Target, UPF0102 protein KBB46_00415 from the Patescibacteria group: MAKHNEVGKIGEGIAKEFLMGKGFIFVSANYRKPYGEIDLIFKDISNKYVFIEVKSVSWETPTTGNPSVSHETPHPEENIHPQKIQRLKRVIQTYLVSHEIVGDWQFDVIAVFLDQKNQNAKIRHLKNIILET

Starting antibody Fv, heavy and light variable domains: VH: EVQLVQSGAEVKKPGSSVKVSCKASGYNFRIYHISWVRQAPGQGLEWMGEILPGLDSTYYAQKFQGRVTITADESTSTAYMELSSLRSEDTAVYYCARDQDPDSWALLYWGQGTLVTVSS VL: NFMLTQPHSVSESPGKTVTISCTRSSGSITDYYVQWYQQRPGSAPTTVIYRNSERPSGVPDRFSGSIDSSSNSASLTISGLKTEDEADYYCQSLSGSEGILVFGGGTKLTVL

Computed backbone of the complex, before any changes:
């Protein structure tokens, strides 16, 4: 079995449940076009469309108290590759046109840190990421 | 009823260009991709590229980069495919096809095809 | 870039069942939907299966599609074969990284 594929699938499910728990309305998952894909599509509580990239990583909660060792949560969301940004912009525009959406929208990143040892997860939700290079 | 009606057959000389039209009806033209697919005599199907008319957004197969131009005119609900620098191996039936729905990649509705013959 | 490989031809008798395979050369067959098209001589293609196993309206339920991850392939199965099923059949999928629609080479089905 591909362990990476399972981590991504689990992370996406966790992100979906997280947003639904905050009162967001689920619209679609895995919207795919030749030039890109959107992991999750929601409406927020104000009925605004939110396009979401889910970043999942296997990570173990630190158990040591050594302050010289980095215990920082990884930040996989910080540097989206420029080509990925262009693909995301294009696929989002495709979705907006195809579904006749004319209002405001935003792009968010949800990072899911899976602690497989303790069967736990930590979520970082970065709202309104600007898709510019 | 969704319909895609293509322009008639053409005979062209090598080195020239051809522009095939695809008139769409029965649906909202701007929100569905239209693909162009060709089939040489006795051969299989070959995808050339696509357009989303509402964005005027095109994507071309690498083989055709630089020779193909796909356009759309929303006012007439018509897509066009222009192939330049024609060679004898470009002799084929050219199809337009619309995807099944805005969220899929299935080509559900097909035009009747346009035969383009390239000969001297 | 990848290829979709189909047998060049298959044949079977009326009333029987035929299966046409479509093997993906790289990447996983499960990552992107597989479509199946039927093309009779002199006619435009028509869609008989989309999204791996779904039938468009008007396509008989004797047409079915399936995916086998272990062989990295898709299959079109036609049961209760009829003479009007004699046609060329193409599978189609997507290159995820290149965004290119790829057709298989086609399979000529003969109904004897």
């Amino acid at each position: 079995m591909a362990k990476h594929n399972e981590v991504g699938k689990i992370g996406e499910g966790i992100a979906k449940e997280f947003l639904m728990g905050k009162g967001f309305i689920f619209v679609s998952a895995n919207y795919r076009k030749p030039y890109g894909e959107i992991d999750l599509i929601f409406k927020d509580i104000s009925n605004k469309y939110v396009f979401i990239e889910v970043k999942s990583v296997s990570w173990e909660t630190p158990t040591t108290g050594n302050p010289s060792v980095s215990h920082e949560t990884p930040h996989p969301e910080e540097n989206i590759h420029p080509q990925k940004i262009q693909r995301l912009k294009r696929v989002i525009q495709t979705y907006l046109v195809s579904h006749e959406i004319v209002g405001d929208w935003q792009f968010d990143v949800i990072a899911v840190f899976l602690d497989q040892k303790n069967q736990n997860a930590k979520i970082r939700h970065l709202k309104n990421i600007i898709l510019e290079t | 009823e969704v319909q895609l009606v293509q322009s008639g057959a053409e005979v062209k000389k090598p080195g020239s260009s051809v522009k095939v039209s695809c008139k769409a009806s029965g649906y909202n033209f701007r929100i569905y991709h239209i693909s162009w697919v060709r089939q040489a005599p006795g051969q299989g199907l070959e995808w050339m590229g696509e357009i989303l008319p509402g964005l005027d957004s095109t994507y071309y197969a690498q083989k055709f980069q630089g020779r193909v131009t796909i356009t759309a005119d929303e006012s007439t609900s018509t897509a066009y495919m222009e192939l330049s620098s024609l060679r004898s191996e470009d002799t084929a039936v050219y199809y337009c096809a619309r995807d099944q729905d805005p969220d899929s990649w299935a080509l559900l509705y097909w035009g009747q095809g346009t035969l383009v013959t390239v000969s001297s | 870039n990848f290829m979709l490989t189909q047998p060049h031809s298959v044949s079977e008798s009326p009333g029987k069942t035929v299966t046409i395979s479509c093997t993906r050369s790289s990447g996983s067959i499960t990552d992107y939907y597989v479509q199946w098209y039927q093309q009779r001589p002199g006619s435009a293609p028509t869609t008989v299966i989309y999204r791996n196993s779904e039938r468009p309206s008007g396509v008989p339920d004797r047409f079915s599609g399936s995916i086998d991850s272990s062989s990295n392939s898709a299959s079109l199965t036609i049961s209760g074969l009829k003479t009007e099923d004699e046609a060329d059949y193409y599978c189609q999928s997507l290159s995820g990284s290149e965004g290119i629609l790829v057709f298989g080479g086609g399979t000529k089905l003969t109904v004897l």

The site has two main parts. One is a target strand carrying Y31, R32 and K33, which runs into a loop at P34 and Y35. The other is a helical surface formed by R90, Q93, T94, V97, S98 and H99, followed by E100 in a loop. Target K9, also in a helix, completes the site. Residues are numbered sequentially along each chain, without an antibody numbering scheme, and antibody residues are marked heavy or light. All structures and outcomes described here are computed predictions, and none comes from an experiment.

In the starting design, CDR-H1 and CDR-H2 cover the helical surface and reach across to target K33, P34 and Y35. CDR-H3 spans the two parts of the site, and CDR-L1 meets target R32. Each variant is made from the best design so far and compared with it.

Heavy L55->H is predicted to destabilize the complex. The leucine, in CDR-H2, rests against target Q93 and V97, and with histidine the antibody cannot be placed reliably on the target. A polar ring is probably a poorer partner than leucine for the valine and the aliphatic part of the glutamine.

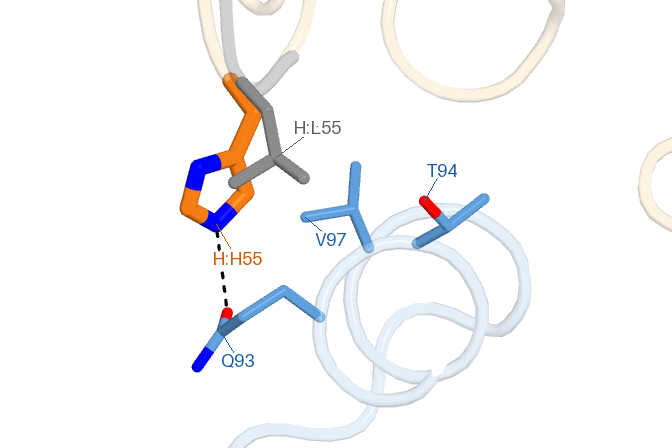
Heavy L55->H beside target Q93, T94 and V97, with the old side chain in gray, the new one in orange and target residues in blue. Here and below, any dashes link polar atoms that lie close in one sampled model; the text counts only contacts that most of the models share.

The mutation heavy L52->R also makes the modelled complex less stable. This CDR-H2 leucine lies against target T94 and V97. The variant's binding geometry is uncertain, but a long, charged side chain would be expected to fit badly against the methyl groups of threonine and valine.

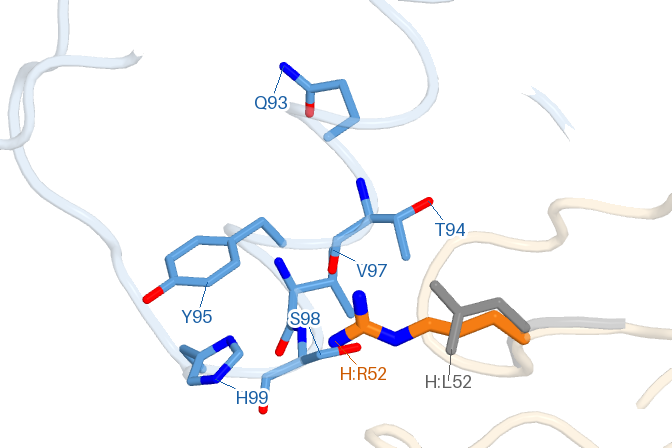
Heavy L52->R, laid onto the earlier design's pose, with target Q93, T94, Y95, V97, S98 and H99.

With heavy P102->Y, the prediction is a destabilized complex. The CDR-H3 proline hydrogen-bonds to target K33 through its backbone and contacts target S98, whereas no dependable arrangement emerges for tyrosine. Proline restricts backbone motion and takes little room, so the replacement may loosen the loop, crowd the target, or both.

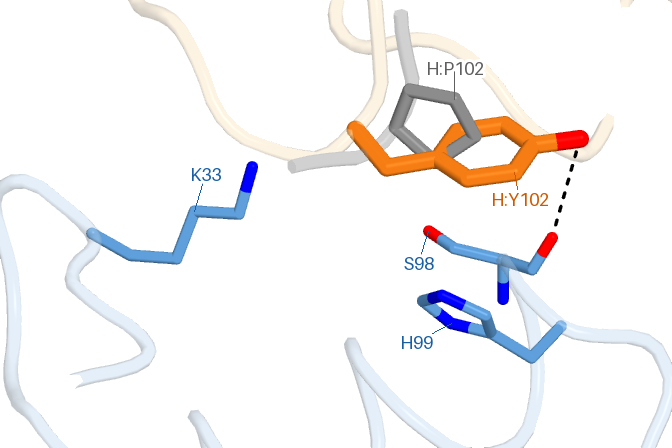
Heavy P102->Y with target K33, S98 and H99.

Combining heavy L55->H/S57->Y is predicted to destabilize the complex. The pair replaces the leucine that covers target Q93 and V97 and the CDR-H2 serine that hydrogen-bonds to target R90. The new contacts cannot be assigned. Because the histidine is already unfavorable alone, this variant says little about tyrosine at heavy position 57.

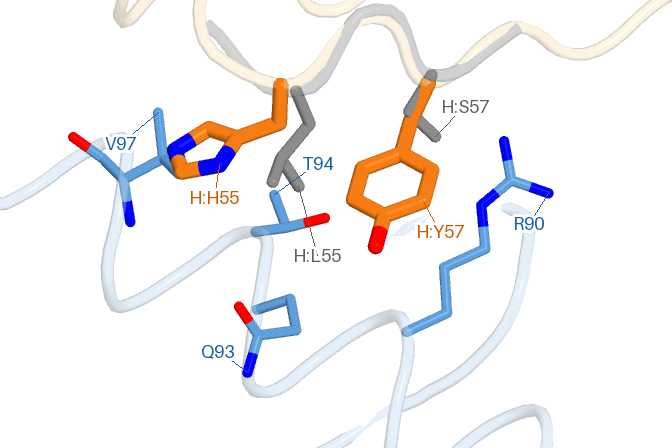
Heavy L55->H/S57->Y, superimposed on the earlier design's pose, with target R90, Q93, T94 and V97.

Heavy D103->F, in CDR-H3, lowers the predicted stability of the complex. The aspartate forms a hydrogen bond with target H99, which a phenylalanine side chain cannot reproduce. Loss of that bond and the added bulk are plausible causes, although the variant's structure is too uncertain to confirm either.

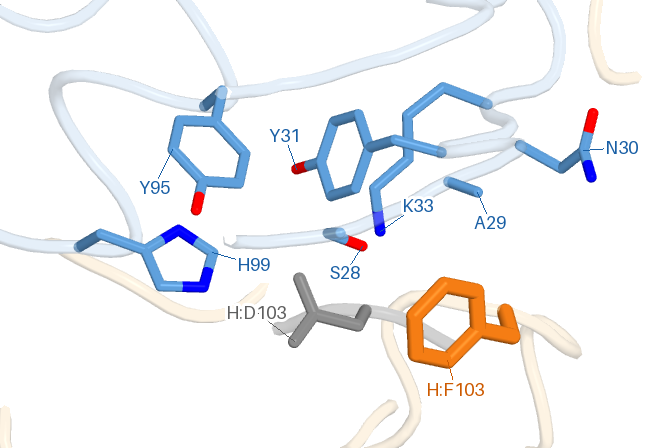
Heavy D103->F, placed on the earlier design's pose, near target residues including Y31, K33, Y95 and H99.

The double mutation heavy L52->M/P102->N is computed to be destabilizing. It alters both the leucine against target T94 and V97 and the proline beside target K33 and S98, and it yields no trustworthy binding mode. Methionine stays hydrophobic but is more flexible than leucine, and asparagine lacks the backbone restraint of proline. Either could be responsible.

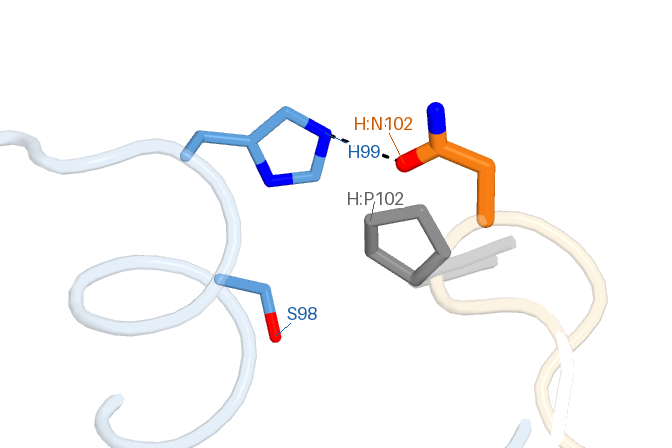
Heavy P102->N with target S98 and H99.

For heavy Y59->L, the complex is again predicted to lose stability. The CDR-H2 tyrosine lies against target Y35, and the placement of the leucine variant is unresolved. Hydrophobic character alone seems insufficient here, perhaps because a shorter, branched side chain lacks the reach and flat face of the ring.

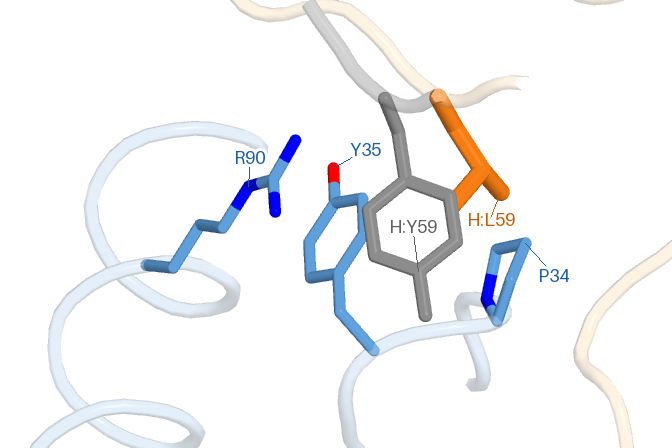
Heavy Y59->L with target P34, Y35 and R90.

Heavy L55->S destabilizes the modelled complex. No reliable contacts are available for serine, which is probably too small and polar to cover target Q93 and V97 as leucine does. Together with the histidine result, this suggests that the position favors a nonpolar side chain of some size.

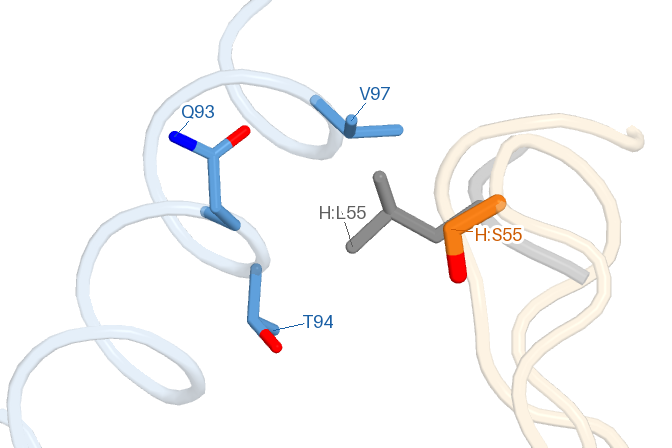
Heavy L55->S, overlaid on the earlier design's pose, with target Q93, T94 and V97.

In CDR-H1, heavy R30->L/H33->R is predicted to destabilize the complex, so the starting design remains the best design so far. Heavy R30 only grazes target V97, whereas heavy H33 contacts target K33 and hydrogen-bonds to target Y35. An arginine in place of the histidine could disturb that bond and bring positive charge near the lysine. This explanation is tentative, since the mutations come together and the variant has no well-defined orientation on the target.

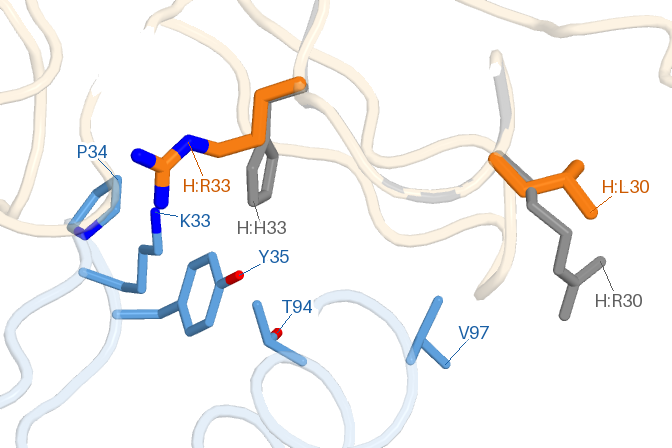
Heavy R30->L/H33->R, laid onto the earlier design's pose, with target K33, P34, Y35, T94 and V97.

Heavy Y59->R/L108->G is predicted to stabilize the complex, and both mutations are carried forward. Where tyrosine contacts target Y35, arginine extends along target P34, Y35 and R90, although this puts its positive charge close to that of R90. Heavy H33 also loses its packing against target K33. Heavy position 108, in CDR-H3, makes no persistent target contact as leucine or as glycine, so any effect it has is presumably indirect, perhaps through the shape of the loop. The contacts do not reveal which mutation supplies the gain.

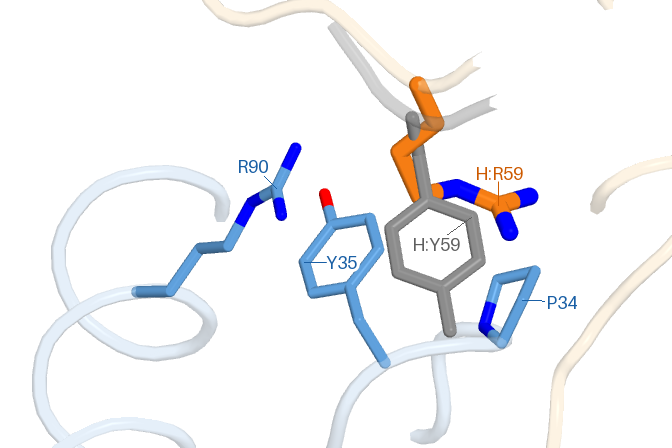
Heavy Y59->R with target P34, Y35 and R90.

With heavy W105->N, the predicted stabilization is large, and the variant becomes the best design so far. The CDR-H3 tryptophan lies across target R32, K33 and P34. Asparagine instead hydrogen-bonds to the backbone of target R32 and to target K33. A strand offering backbone groups and charged side chains appears better served by a compact amide, which can both donate and accept hydrogen bonds, than by a bulky ring.

The interface also adjusts elsewhere. Heavy I31 gains packing against target E100, heavy H33 against target K33, and heavy L52 against target V97. Heavy R59 loses its contact with target R90, and with it the close approach of like charges. These changes suggest that the smaller residue lets the antibody settle more favorably across the site.

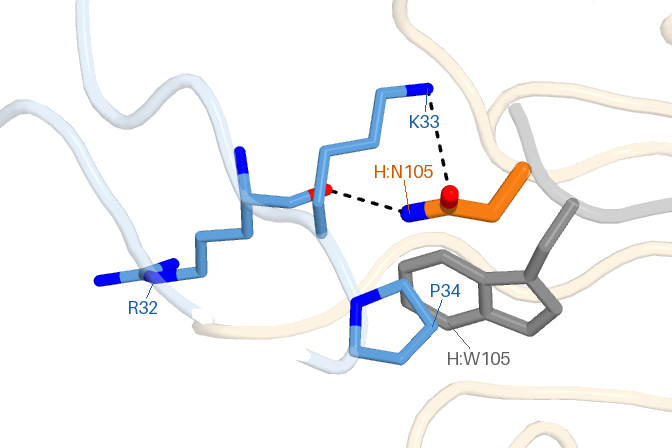
Heavy W105->N with target R32, K33 and P34.

The pair heavy P102->Y/light G99->Y strongly destabilizes the predicted complex. In the best design so far, the proline makes its backbone hydrogen bond to target K33 and sits against target S98 and H99, while the CDR-L3 glycine just brushes target P34. The variant cannot be positioned with any certainty, and there may be too little room for the added rings. The result agrees with that of heavy P102->Y alone, but does not isolate the effect of the light mutation.

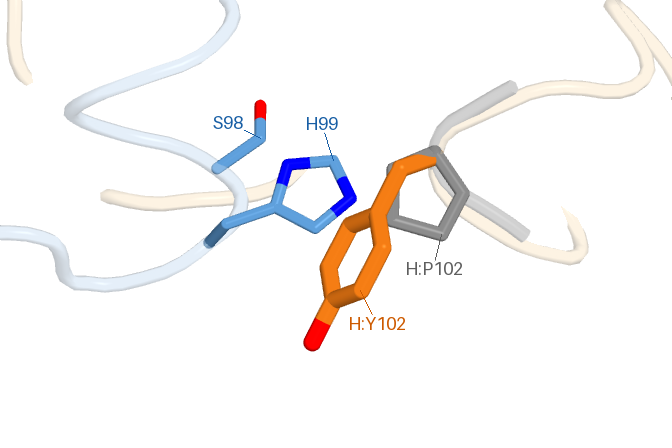
Heavy P102->Y with target S98 and H99.

Heavy R59->Y, a return to the starting residue, is predicted to stabilize the complex and is kept. Arginine contacts target P34 and Y35 in this background. Tyrosine retains those contacts and adds target R90, although heavy I31 loses its packing against target V97. A neutral aromatic ring can presumably lie beside R90 without the repulsion that another arginine would meet. This points to heavy L108->G as the likelier source of the earlier paired gain, though that mutation is not tested alone and heavy position 105 has changed in between.

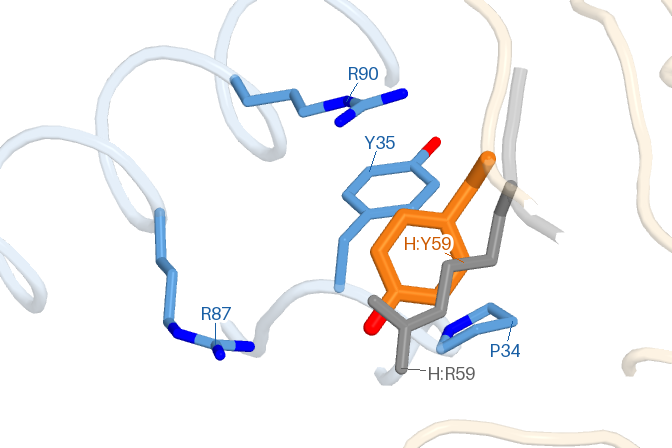
Heavy R59->Y with target P34, Y35, R87 and R90.

Light Y32->N leaves the predicted stability about the same and is not adopted. The CDR-L1 tyrosine rests against target R32, which asparagine hardly reaches, and the salt bridge between light D31 and target K9 also disappears. The contacts would suggest a penalty, so they do not explain the outcome. These light-chain interactions may simply contribute little.

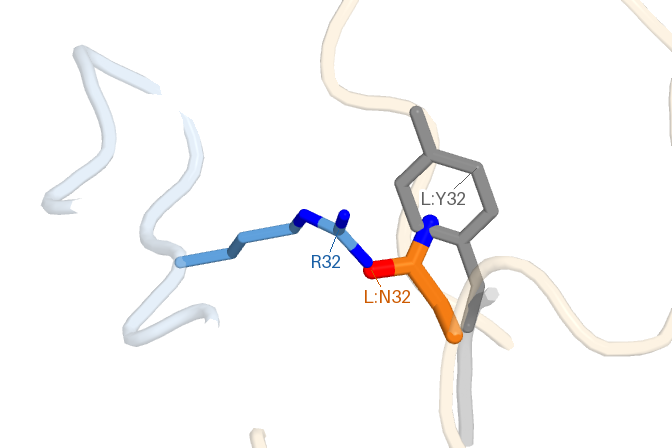
Light Y32->N with target R32.

For heavy H33->K/L52->H, the computed effect is destabilizing. Lysine at heavy position 33 still contacts target K33, but it loses the hydrogen bond to target Y35 and sets positive charges side by side. Histidine at heavy position 52 keeps the contact with target V97 and exchanges packing against target T94 for a hydrogen bond to target S98. Nearby, heavy L55 picks up target T94, and heavy Y59 loses target R90. Charge repulsion is a plausible cause and would also fit the variant containing heavy H33->R, but a polar ring in place of the leucine may share the cost.

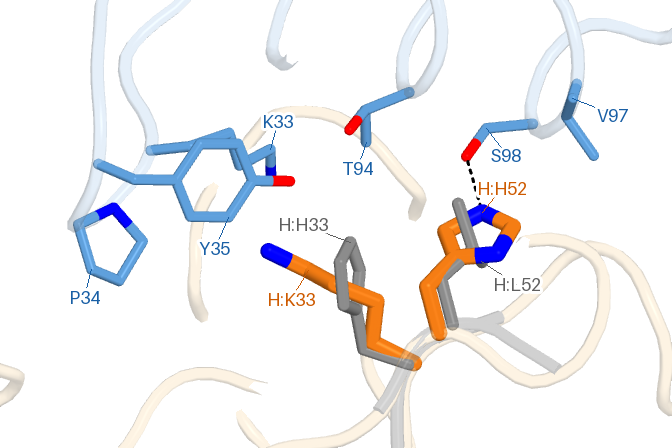
Heavy H33->K/L52->H with target K33, P34, Y35, T94, V97 and S98.

Heavy Y59->F is predicted to have little effect on stability, and tyrosine stays in the design. Phenylalanine covers target P34, Y35 and R90 just as tyrosine does. The hydroxyl group therefore appears dispensable, and the comparisons with leucine and arginine point to the aromatic ring as the useful feature.

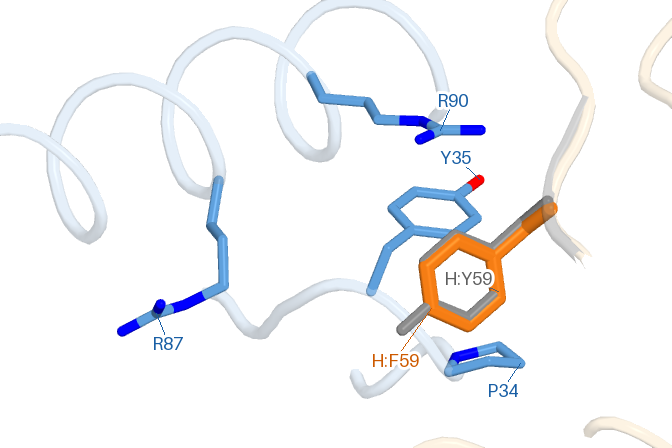
Heavy Y59->F with target P34, Y35, R87 and R90.

The variant heavy I31->S/S57->D neither clearly stabilizes nor destabilizes the modelled complex, so the best design so far is unchanged. In CDR-H1, serine keeps the backbone hydrogen bond to target S98. It replaces the isoleucine's packing against target S98 and E100 with hydrogen bonds to E100 and the backbone of target V97. At heavy position 57, the serine's hydrogen bond to target R90 gives way to packing and a salt bridge from aspartate. The new polar interactions may only repay the lost packing and the cost of shedding water, or the mutations may have opposing effects.

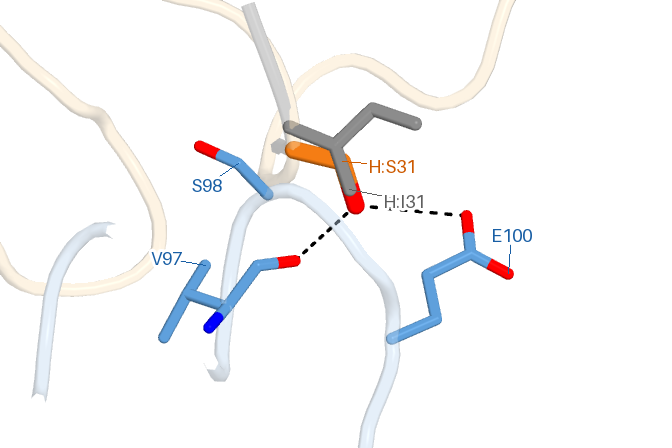
Heavy I31->S with target V97, S98 and E100.

The best design overall differs from the start by heavy W105->N/L108->G. It is predicted to form a much more stable complex than the starting design, and its interface is modelled with confidence.

Final antibody sequence: VH: EVQLVQSGAEVKKPGSSVKVSCKASGYNFRIYHISWVRQAPGQGLEWMGEILPGLDSTYYAQKFQGRVTITADESTSTAYMELSSLRSEDTAVYYCARDQDPDSNALGYWGQGTLVTVSS VL: NFMLTQPHSVSESPGKTVTISCTRSSGSITDYYVQWYQQRPGSAPTTVIYRNSERPSGVPDRFSGSIDSSSNSASLTISGLKTEDEADYYCQSLSGSEGILVFGGGTKLTVL

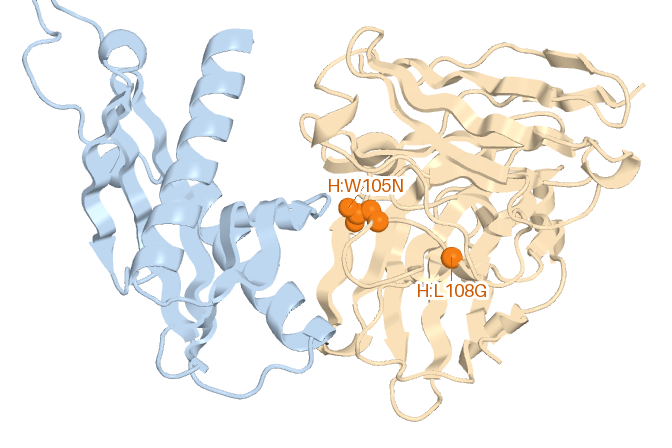
The whole final complex, with the target in pale blue, the antibody in pale orange and the side chains that differ from the start as orange spheres.

Against this target, the predictions favor a binder that meets the strand with hydrogen bonds and the helical surface around V97 with nonpolar side chains. The clearest single preference is for asparagine over tryptophan at heavy position 105, facing target R32 and K33. In the same loop, they favor proline at heavy 102, beside target K33 and H99, and aspartate at heavy 103, bonded to target H99. Glycine at heavy 108 accompanies the improved designs without a steady contact of its own. In CDR-H2, leucines at heavy 52 and 55 suit target Q93, T94 and V97, and either tyrosine or phenylalanine at heavy 59 suits target P34, Y35 and R90. Histidine at heavy 33 links target K33 and Y35, although the support for it comes only from paired mutations.

There is more latitude at light position 32, which accepts asparagine, and at heavy positions 31 and 57, which accept serine and aspartate together. The predictions disfavor large aromatic residues at heavy 102, 103 and 105, polar or charged replacements for the leucines at heavy 52 and 55, loss of the ring at heavy 59, and probably positive charge placed next to target K33 or R90.